Computed substitutions in a minibinder against a mycobacterial D,D-heptose 1,7-bisphosphate phosphatase

The binder covered a continuous patch of the target built from helices, strand ends and connecting loops. The patch was chemically mixed: greasy side chains lay beside acidic, basic and histidine residues. The target was D,D-heptose 1,7-bisphosphate phosphatase from Mycobacterium, an enzyme that removes a phosphate from a seven-carbon sugar. The binder was a minibinder of 71 residues. Structures and binding effects alike were computed; nothing here was measured in the laboratory.

Target sequence: MDLRNVRTVFLDRDGTINVKAAEGEYIRSPEELVLLPGAATAIAALNAAGLRTVLVTNQRWLSEPSSDSTYFVAIQDRLSQLLAAQGAHLDAAYHCPHAANSCDCRKPLGGMLIRAAVEHGFDVAESVMIGDSDADVQAGRAAGAMTVLLRAGGADNADFVVADLAAAVRLILA
Starting binder sequence: MKVTIEIDPRGNVSYEDPDGHLTVLYAGDAARLEAAIRILERYSDRLSERSRRRLAALRRRLRELRERERR

Predicted structure:
Amino acid sequence: MDLRNVRTVFLDRDGTINVKAAEGEYIRSPEELVLLPGAATAIAALNAAGLRTVLVTNQRWLSEPSSDSTYFVAIQDRLSQLLAAQGAHLDAAYHCPHAANSCDCRKPLGGMLIRAAVEHGFDVAESVMIGDSDADVQAGRAAGAMTVLLRAGGADNADFVVADLAAAVRLILA
Amino acid sequence: MKVTIEIDPRGNVSYEDPDGHLTVLYAGDAARLEAAIRILERYSDRLSERSRRRLAALRRRLRELRERERR
Repeated sequence: MDLRNVRTVFLDRDGTINVKAAEGEYIRSPEELVLLPGAATAIAALNAAGLRTVLVTNQRWLSEPSSDSTYFVAIQDRLSQLLAAQGAHLDAAYHCPHAANSCDCRKPLGGMLIRAAVEHGFDVAESVMIGDSDADVQAGRAAGAMTVLLRAGGADNADFVVADLAAAVRLILA
Repeated sequence: MKVTIEIDPRGNVSYEDPDGHLTVLYAGDAARLEAAIRILERYSDRLSERSRRRLAALRRRLRELRERERR
């Protein structure tokens, strides 16, 4: 594994950048979004190193009839404001709004990563997917990205396992 | 069939394809705005008249940002 060739960092949102909702719940409004300690500083370090930062997130609750894309945009706007307050930014955000088993983009499938690579014009092999779940690792592997799992201990198929986003970023920038 | 473009007051761009996939591009400086415009130009033959006007507005914004950066 050679992280020195990484030019793009894919980031999961919930549980990687912000505190995730309780099991079975979703963050549905900007007011619910709370950054994890150290996340903004880690992203700022990626920005300073010139790496592209692309968020990829499953948001199945947006398949509900009462929801629409403006809810996702509002949450992402709040995230951008919270990051900017600490000198950090993202370059793009992709989401999967679909119910389970109804698309090719919902993680563990790699569709969001592949779409980002095509649209932004980069080689997915020069990217790394960072997330806190097995679905993130499998999405990265399916797309051909290197993988970093944020977890204390345990067996997995990730290329690297570290405790948090700050550790992942130190690993990438070493 | 049509891709729709929205621009927020900070100049960030969202676009939605006909299948409902929404993407946010954070275009906070001239280089990132230029990259966003290149992506949107992939869809230029599928833009509504309103979205074409929004893309033109993004091009004007890019010129303005580059002029400010040269000061």

In the starting model, the binder's third strand ran along target residues A93 to H95, with L22 resting against F72, V73 and H95. Next to that strand, Y26 sat in a loop and reached Q76, S80 and the stretch from L90 to A93. The first helix placed I39 and Y43 near target E119. On the other side, binder R10 paired with target D77, and binder D17 paired with target R115. Binder D8 also lay close to D77, a meeting of like charges. Each round below tested its substitutions on the incumbent, the best design so far.

1. Round 1 tested V24Y. V24 sat in the binder's third strand, where its backbone hydrogen-bonded to the backbone of target A93. The substitution exchanged a small greasy side chain for a large aromatic one with a hydroxyl. Predicted affinity fell, and the incumbent was kept. The model could not place Y24 with confidence, so no new contacts could be read. The likeliest reason was size, since tyrosine needs much more room than valine.

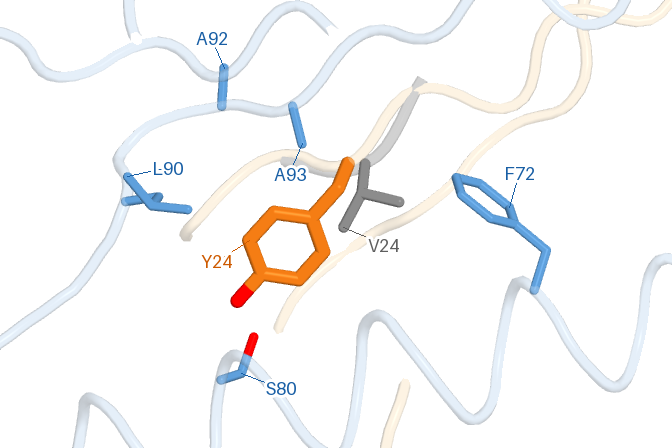
Close-up of V24Y, with the old side chain in gray, the new one in orange and target residues F72, S80, L90, A92 and A93 in blue. Only one of the repeated predictions is pictured each time, with dashes for its possible hydrogen bonds; only those that persist from model to model count as bonds in the text.

2. Round 2 moved two positions back along the same strand, to L22Y. L22 lay against target F72, V73 and H95, and its backbone also hydrogen-bonded to H95. Here predicted affinity fell by a large margin, leaving the incumbent in place. Y22 had no reliable position in the model. Tyrosine is both bulkier and more polar than leucine, and either property may have suited this greasy contact poorly.

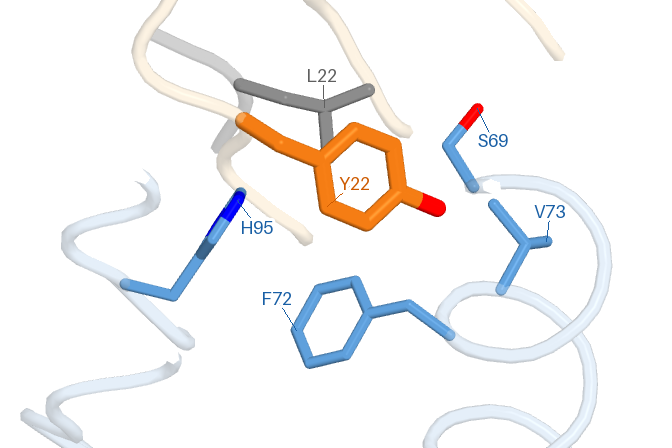
Close-up of L22Y, with target residues S69, F72, V73 and H95.

3. Round 3 returned to that residue with L22F. The contacts at stake were the same: F72, V73 and H95 on the target, plus the backbone hydrogen bond to H95. Phenylalanine has tyrosine's ring without its hydroxyl. Again there was a large fall in predicted affinity, and the incumbent stood. F22 could not be placed reliably either. Because phenylalanine is nonpolar, added polarity cannot account for this result; the size or shape of the ring is the more probable cause.

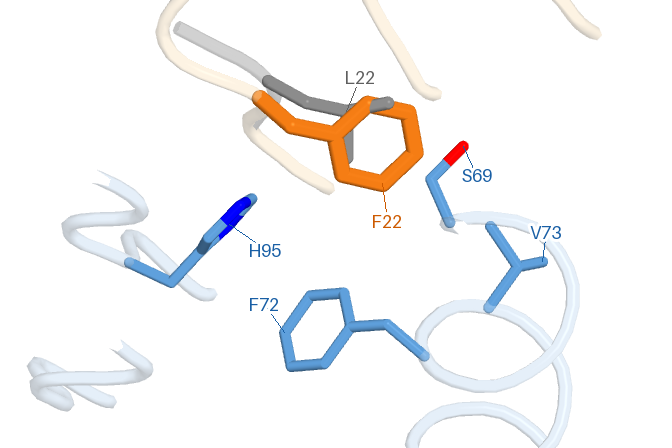
Close-up of L22F, with target residues S69, F72, V73 and H95.

4. Round 4 turned to the first helix with I39M. I39 rested against target E119 and H120. The substitution kept a nonpolar side chain but replaced a branched one with a longer, more flexible one. Predicted affinity fell steeply, and the incumbent was retained. The position of M39 was uncertain, and the contacts did not explain so large an effect. Isoleucine's compact, branched shape may have mattered, since greasy character was kept.

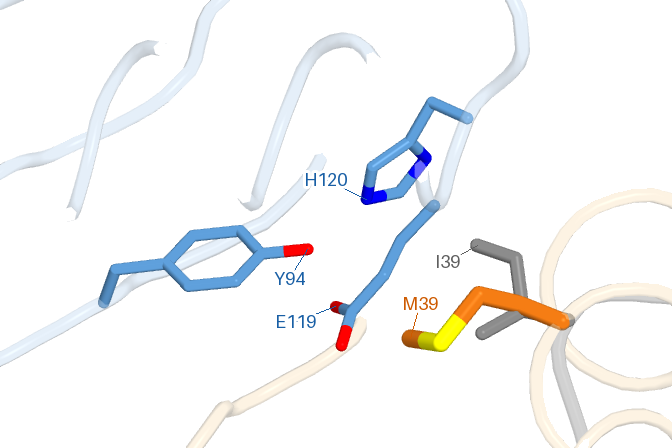
Close-up of I39M, with target residues Y94, E119 and H120.

5. Round 5 tested Y26P in the loop after the third strand. Y26 hydrogen-bonded to target Q76, lay against S80, L90, D91, A92 and A93, and shared a backbone-to-backbone hydrogen bond with D91. The outcome was a large drop in predicted affinity, so the incumbent did not change. No trustworthy placement emerged for P26. Proline has neither the aromatic ring nor the hydroxyl of tyrosine, which probably left much of this contact unfilled.

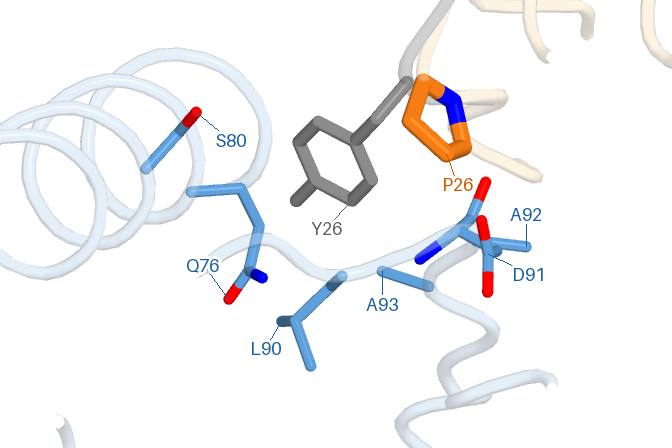
Close-up of Y26P, the variant laid onto the earlier design's pose, with target residues Q76, S80, L90, D91, A92 and A93.

6. Round 6 combined two substitutions, R10H and L22K. R10, in a loop, formed a salt bridge with target D77 and lay against Q81; L22 kept the contacts with F72, V73 and H95 described above. Together the two brought predicted affinity down by a wide margin, and the incumbent remained. Neither new residue was confidently positioned. A charged lysine was probably a poor match for the greasy side chains of F72 and V73, but the pair does not show how much each substitution contributed.

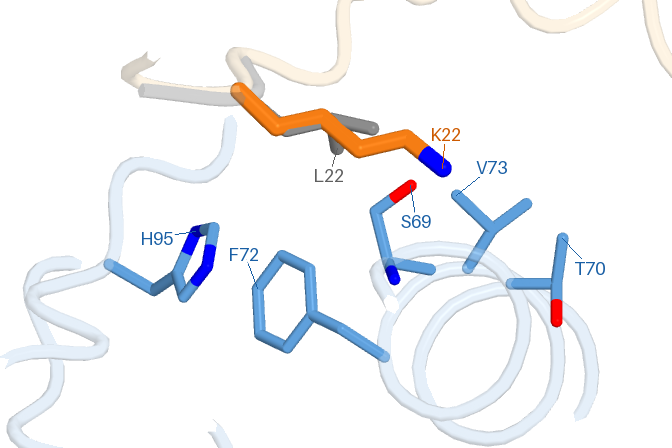
Close-up of L22K, the variant laid onto the earlier design's pose, with target residues S69, T70, F72, V73 and H95.

7. Round 7 tested E6M in the binder's first strand. E6 had no lasting contact with the target. Predicted affinity rose, and the design carrying M6 became the incumbent. M6 made no lasting contact of its own in this model. Changes appeared elsewhere instead: binder H21 now touched target C105, and binder V24 touched F72. The substitution removed a negative charge and added a greasy side chain, but the contacts do not show how that produced the gain.

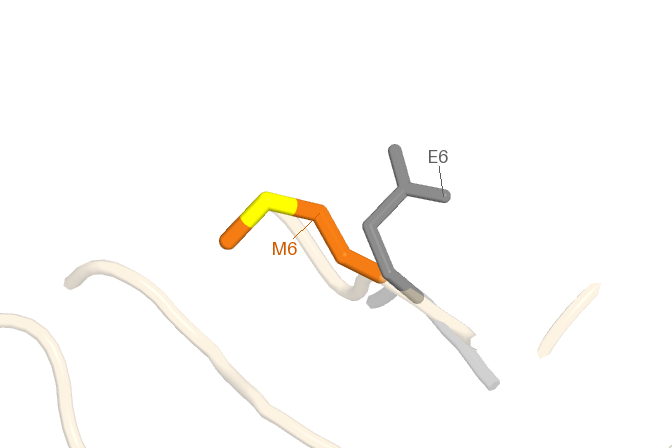
Close-up of E6M, with no target residue close enough to be drawn.

8. Round 8 tested R10K on the new incumbent. R10 still formed its salt bridge with target D77, and lysine would keep the positive charge. Predicted affinity fell, so R10 was retained. K10 preserved the salt bridge and also lay against D77. The visible contacts therefore do not explain the fall; arginine and lysine differ in size and shape, but any link to the result is a guess.

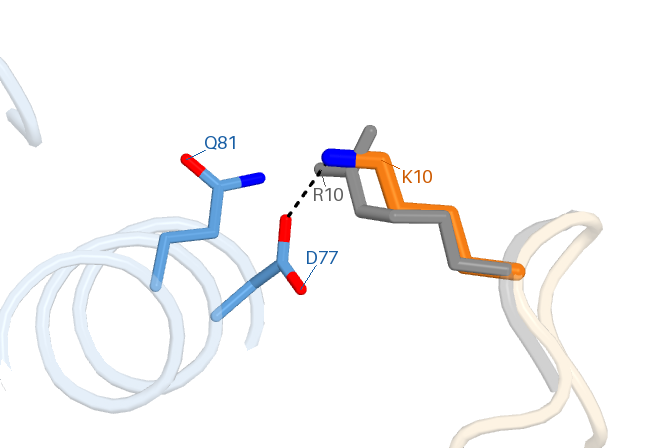
Close-up of R10K, with target residues D77 and Q81.

9. Round 9 paired R10P with L25Q. R10 held the salt bridge with target D77, while L25, in the third strand, had only slight contact with D91, A92 and H120. With both in place, predicted affinity fell sharply, and the incumbent was unchanged. Neither P10 nor Q25 could be placed with confidence. The two were never tested apart, so the fall cannot be assigned to either one.

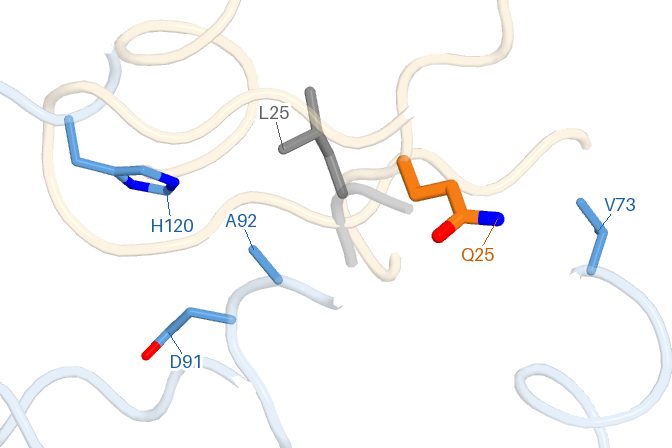
Close-up of L25Q, the variant laid onto the earlier design's pose, with target residues V73, D91, A92 and H120.

10. Round 10 revisited the loop tyrosine with Y26R. Its contacts were as before: the hydrogen bond to target Q76, the broad contact from S80 to A93, and the backbone pairing with D91. Arginine is also large and can hydrogen-bond, but it is charged and has no aromatic ring. The prediction was a large loss of affinity, and the incumbent held. R26 had no dependable position. Size and polarity together evidently did not replace tyrosine, which suggests that the ring itself mattered.

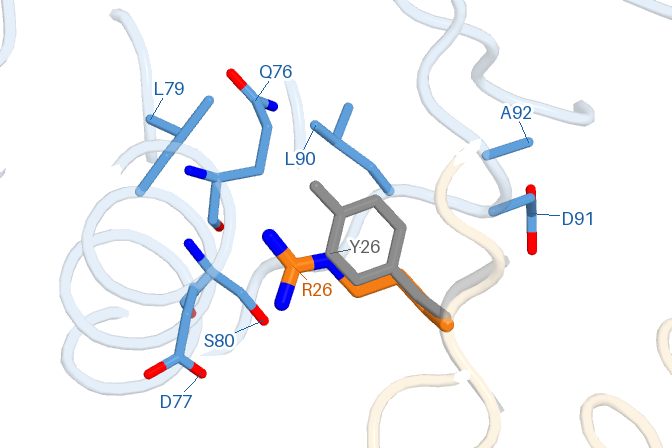
Close-up of Y26R, the variant laid onto the earlier design's pose, with target residues Q76, D77, L79, S80, L90, D91 and A92.

11. Round 11 joined H21M, in the third strand, with G28Y, in the loop beyond it. H21 touched target H98 and C105 and hydrogen-bonded to R115; G28 had no lasting contact. Predicted affinity rose, and the double variant became the incumbent. M21 now lay against C105, M112 and R115, while Y28 rested on H89 and hydrogen-bonded to H89 and D91. Binder L22 also gained a backbone-to-backbone hydrogen bond with H95. A greasy side chain beside M112 and an aromatic, polar one beside H89 are both plausible sources of the gain, but the pair does not separate them.

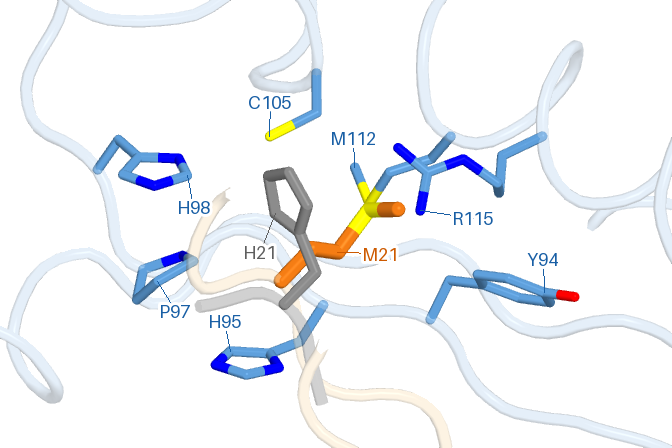
Close-up of H21M, with target residues Y94, H95, P97, H98, C105, M112 and R115.

12. Round 12 tested Y28S together with R32T. Y28 had the contacts with target H89 and D91 just described, and R32, in the first helix, formed a salt bridge with D91. Predicted affinity dropped by a large amount, and the incumbent kept both residues. Neither S28 nor T32 held a lasting contact. Binder L22 lost its contact with S69 and its backbone-to-backbone bond with H95, and V24 lost its contact with F72. The shorter side chains probably could not span the same distance, though the share of each remains unknown.

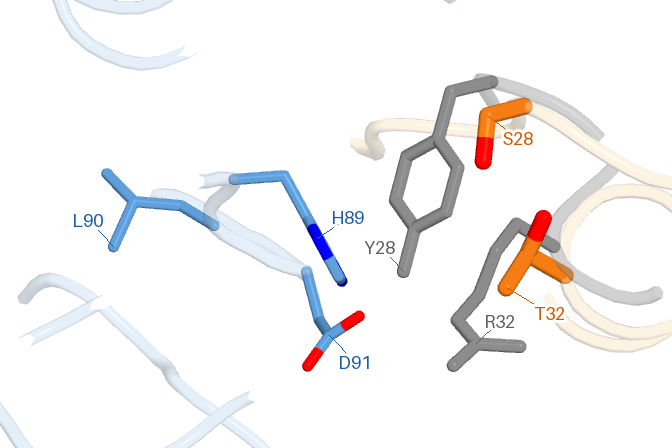
Close-up of Y28S and R32T, with target residues H89, L90 and D91.

13. Round 13 tested A35E in the first helix. A35 had no lasting contact with the target. Predicted affinity rose, making the design with E35 the incumbent. E35 hydrogen-bonded to target H120 and lay against it, and binder M6 now touched V73. There were losses too: L22 no longer touched S69 or V73, and R32 gave up its salt bridge with D91. The likely benefit was a longer, polar side chain able to reach H120, where alanine is short and nonpolar.

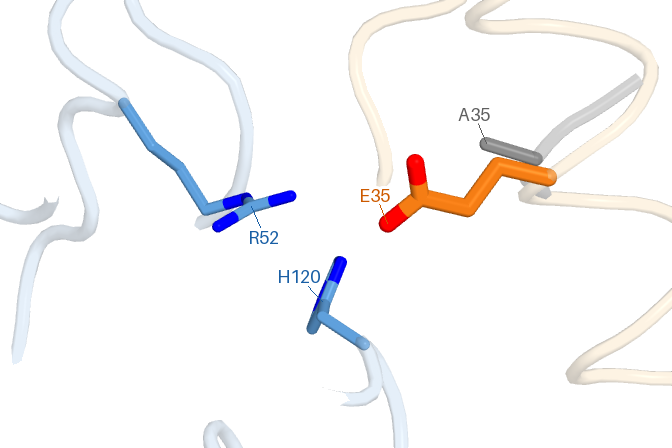
Close-up of A35E, with target residues R52 and H120.

14. Round 14 tested R10L. In this incumbent, R10 formed the salt bridge with target D77 and lay against both D77 and Q81. Predicted affinity held level, and the incumbent was not replaced. L10 still touched D77 and Q81 but had no charge with which to form the salt bridge. Contact along the side chain may have offset that loss.

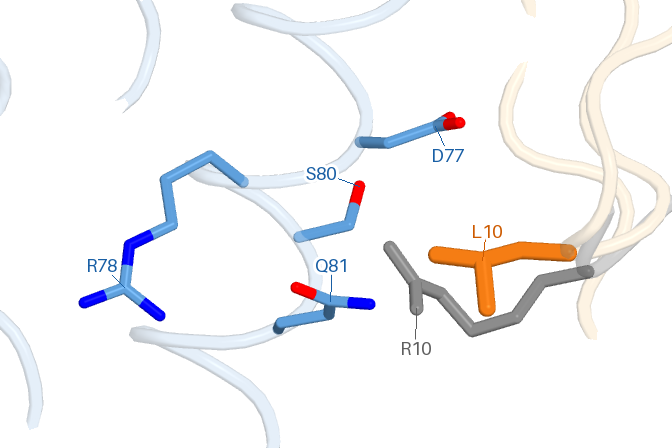
Close-up of R10L, with target residues D77, R78, S80 and Q81.

15. Round 15 tested Y26A. Y26 still bonded to target Q76, covered S80, L90, D91, A92 and A93, and paired through its backbone with D91. Predicted affinity fell heavily, and the incumbent stayed. A26 was not placed with confidence. Alanine lacks both ring and hydroxyl, so the lost side chain is the probable cause, in line with the proline and arginine results.

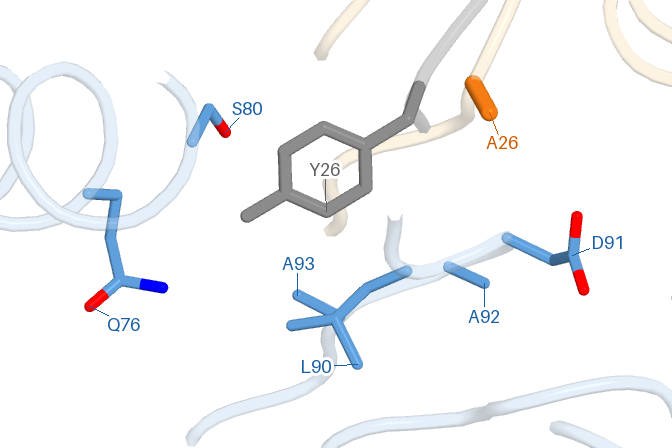
Close-up of Y26A, with target residues Q76, S80, L90, D91, A92 and A93.

The best design overall was the one from round 13, which carried E6M, H21M, G28Y and A35E. Its predicted affinity was far above that of the starting design.

Final binder sequence: MKVTIMIDPRGNVSYEDPDGMLTVLYAYDAARLEEAIRILERYSDRLSERSRRRLAALRRRLRELRERERR

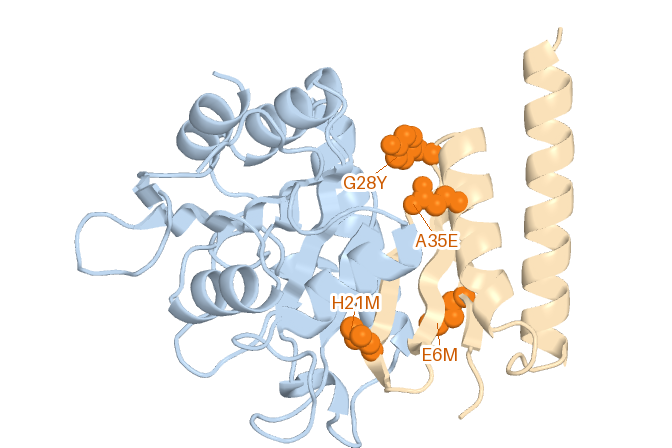
The whole final complex, with the target in pale blue, the binder in pale orange and the side chains that differ from the start as orange spheres.

What this target wants from a binder, according to the predictions, is first a tyrosine at position 26, set against Q76, S80 and the L90 to A93 stretch. Proline, arginine and alanine each gave a large predicted loss there. Position 22, facing F72 and H95, favored leucine: both aromatic replacements failed badly in the model, as did lysine when paired with R10H. Valine at 24 was favored over bulky tyrosine, and isoleucine at 39, near E119 and H120, over methionine.

Around this core, the predictions favored a polar side chain long enough to reach H120, as with E35, and a greasy one at position 6, although the reason for the latter is less clear. Methionine at 21, near C105 and M112, and tyrosine at 28, near H89 and D91, were favored as a pair; their separate worth is unknown. Position 10 offered a caution: leucine matched arginine without the salt bridge to D77, while lysine kept that bridge and still did worse, so charge pairing alone was a poor guide. The modelled polar contacts of Y15 and Y43 with E119, and of D17 and D19 with R115, were never tested by substitution. The predictions favor keeping the core side chains, avoiding added bulk at 22 and 24, and seeking gains at positions that do not yet touch the target.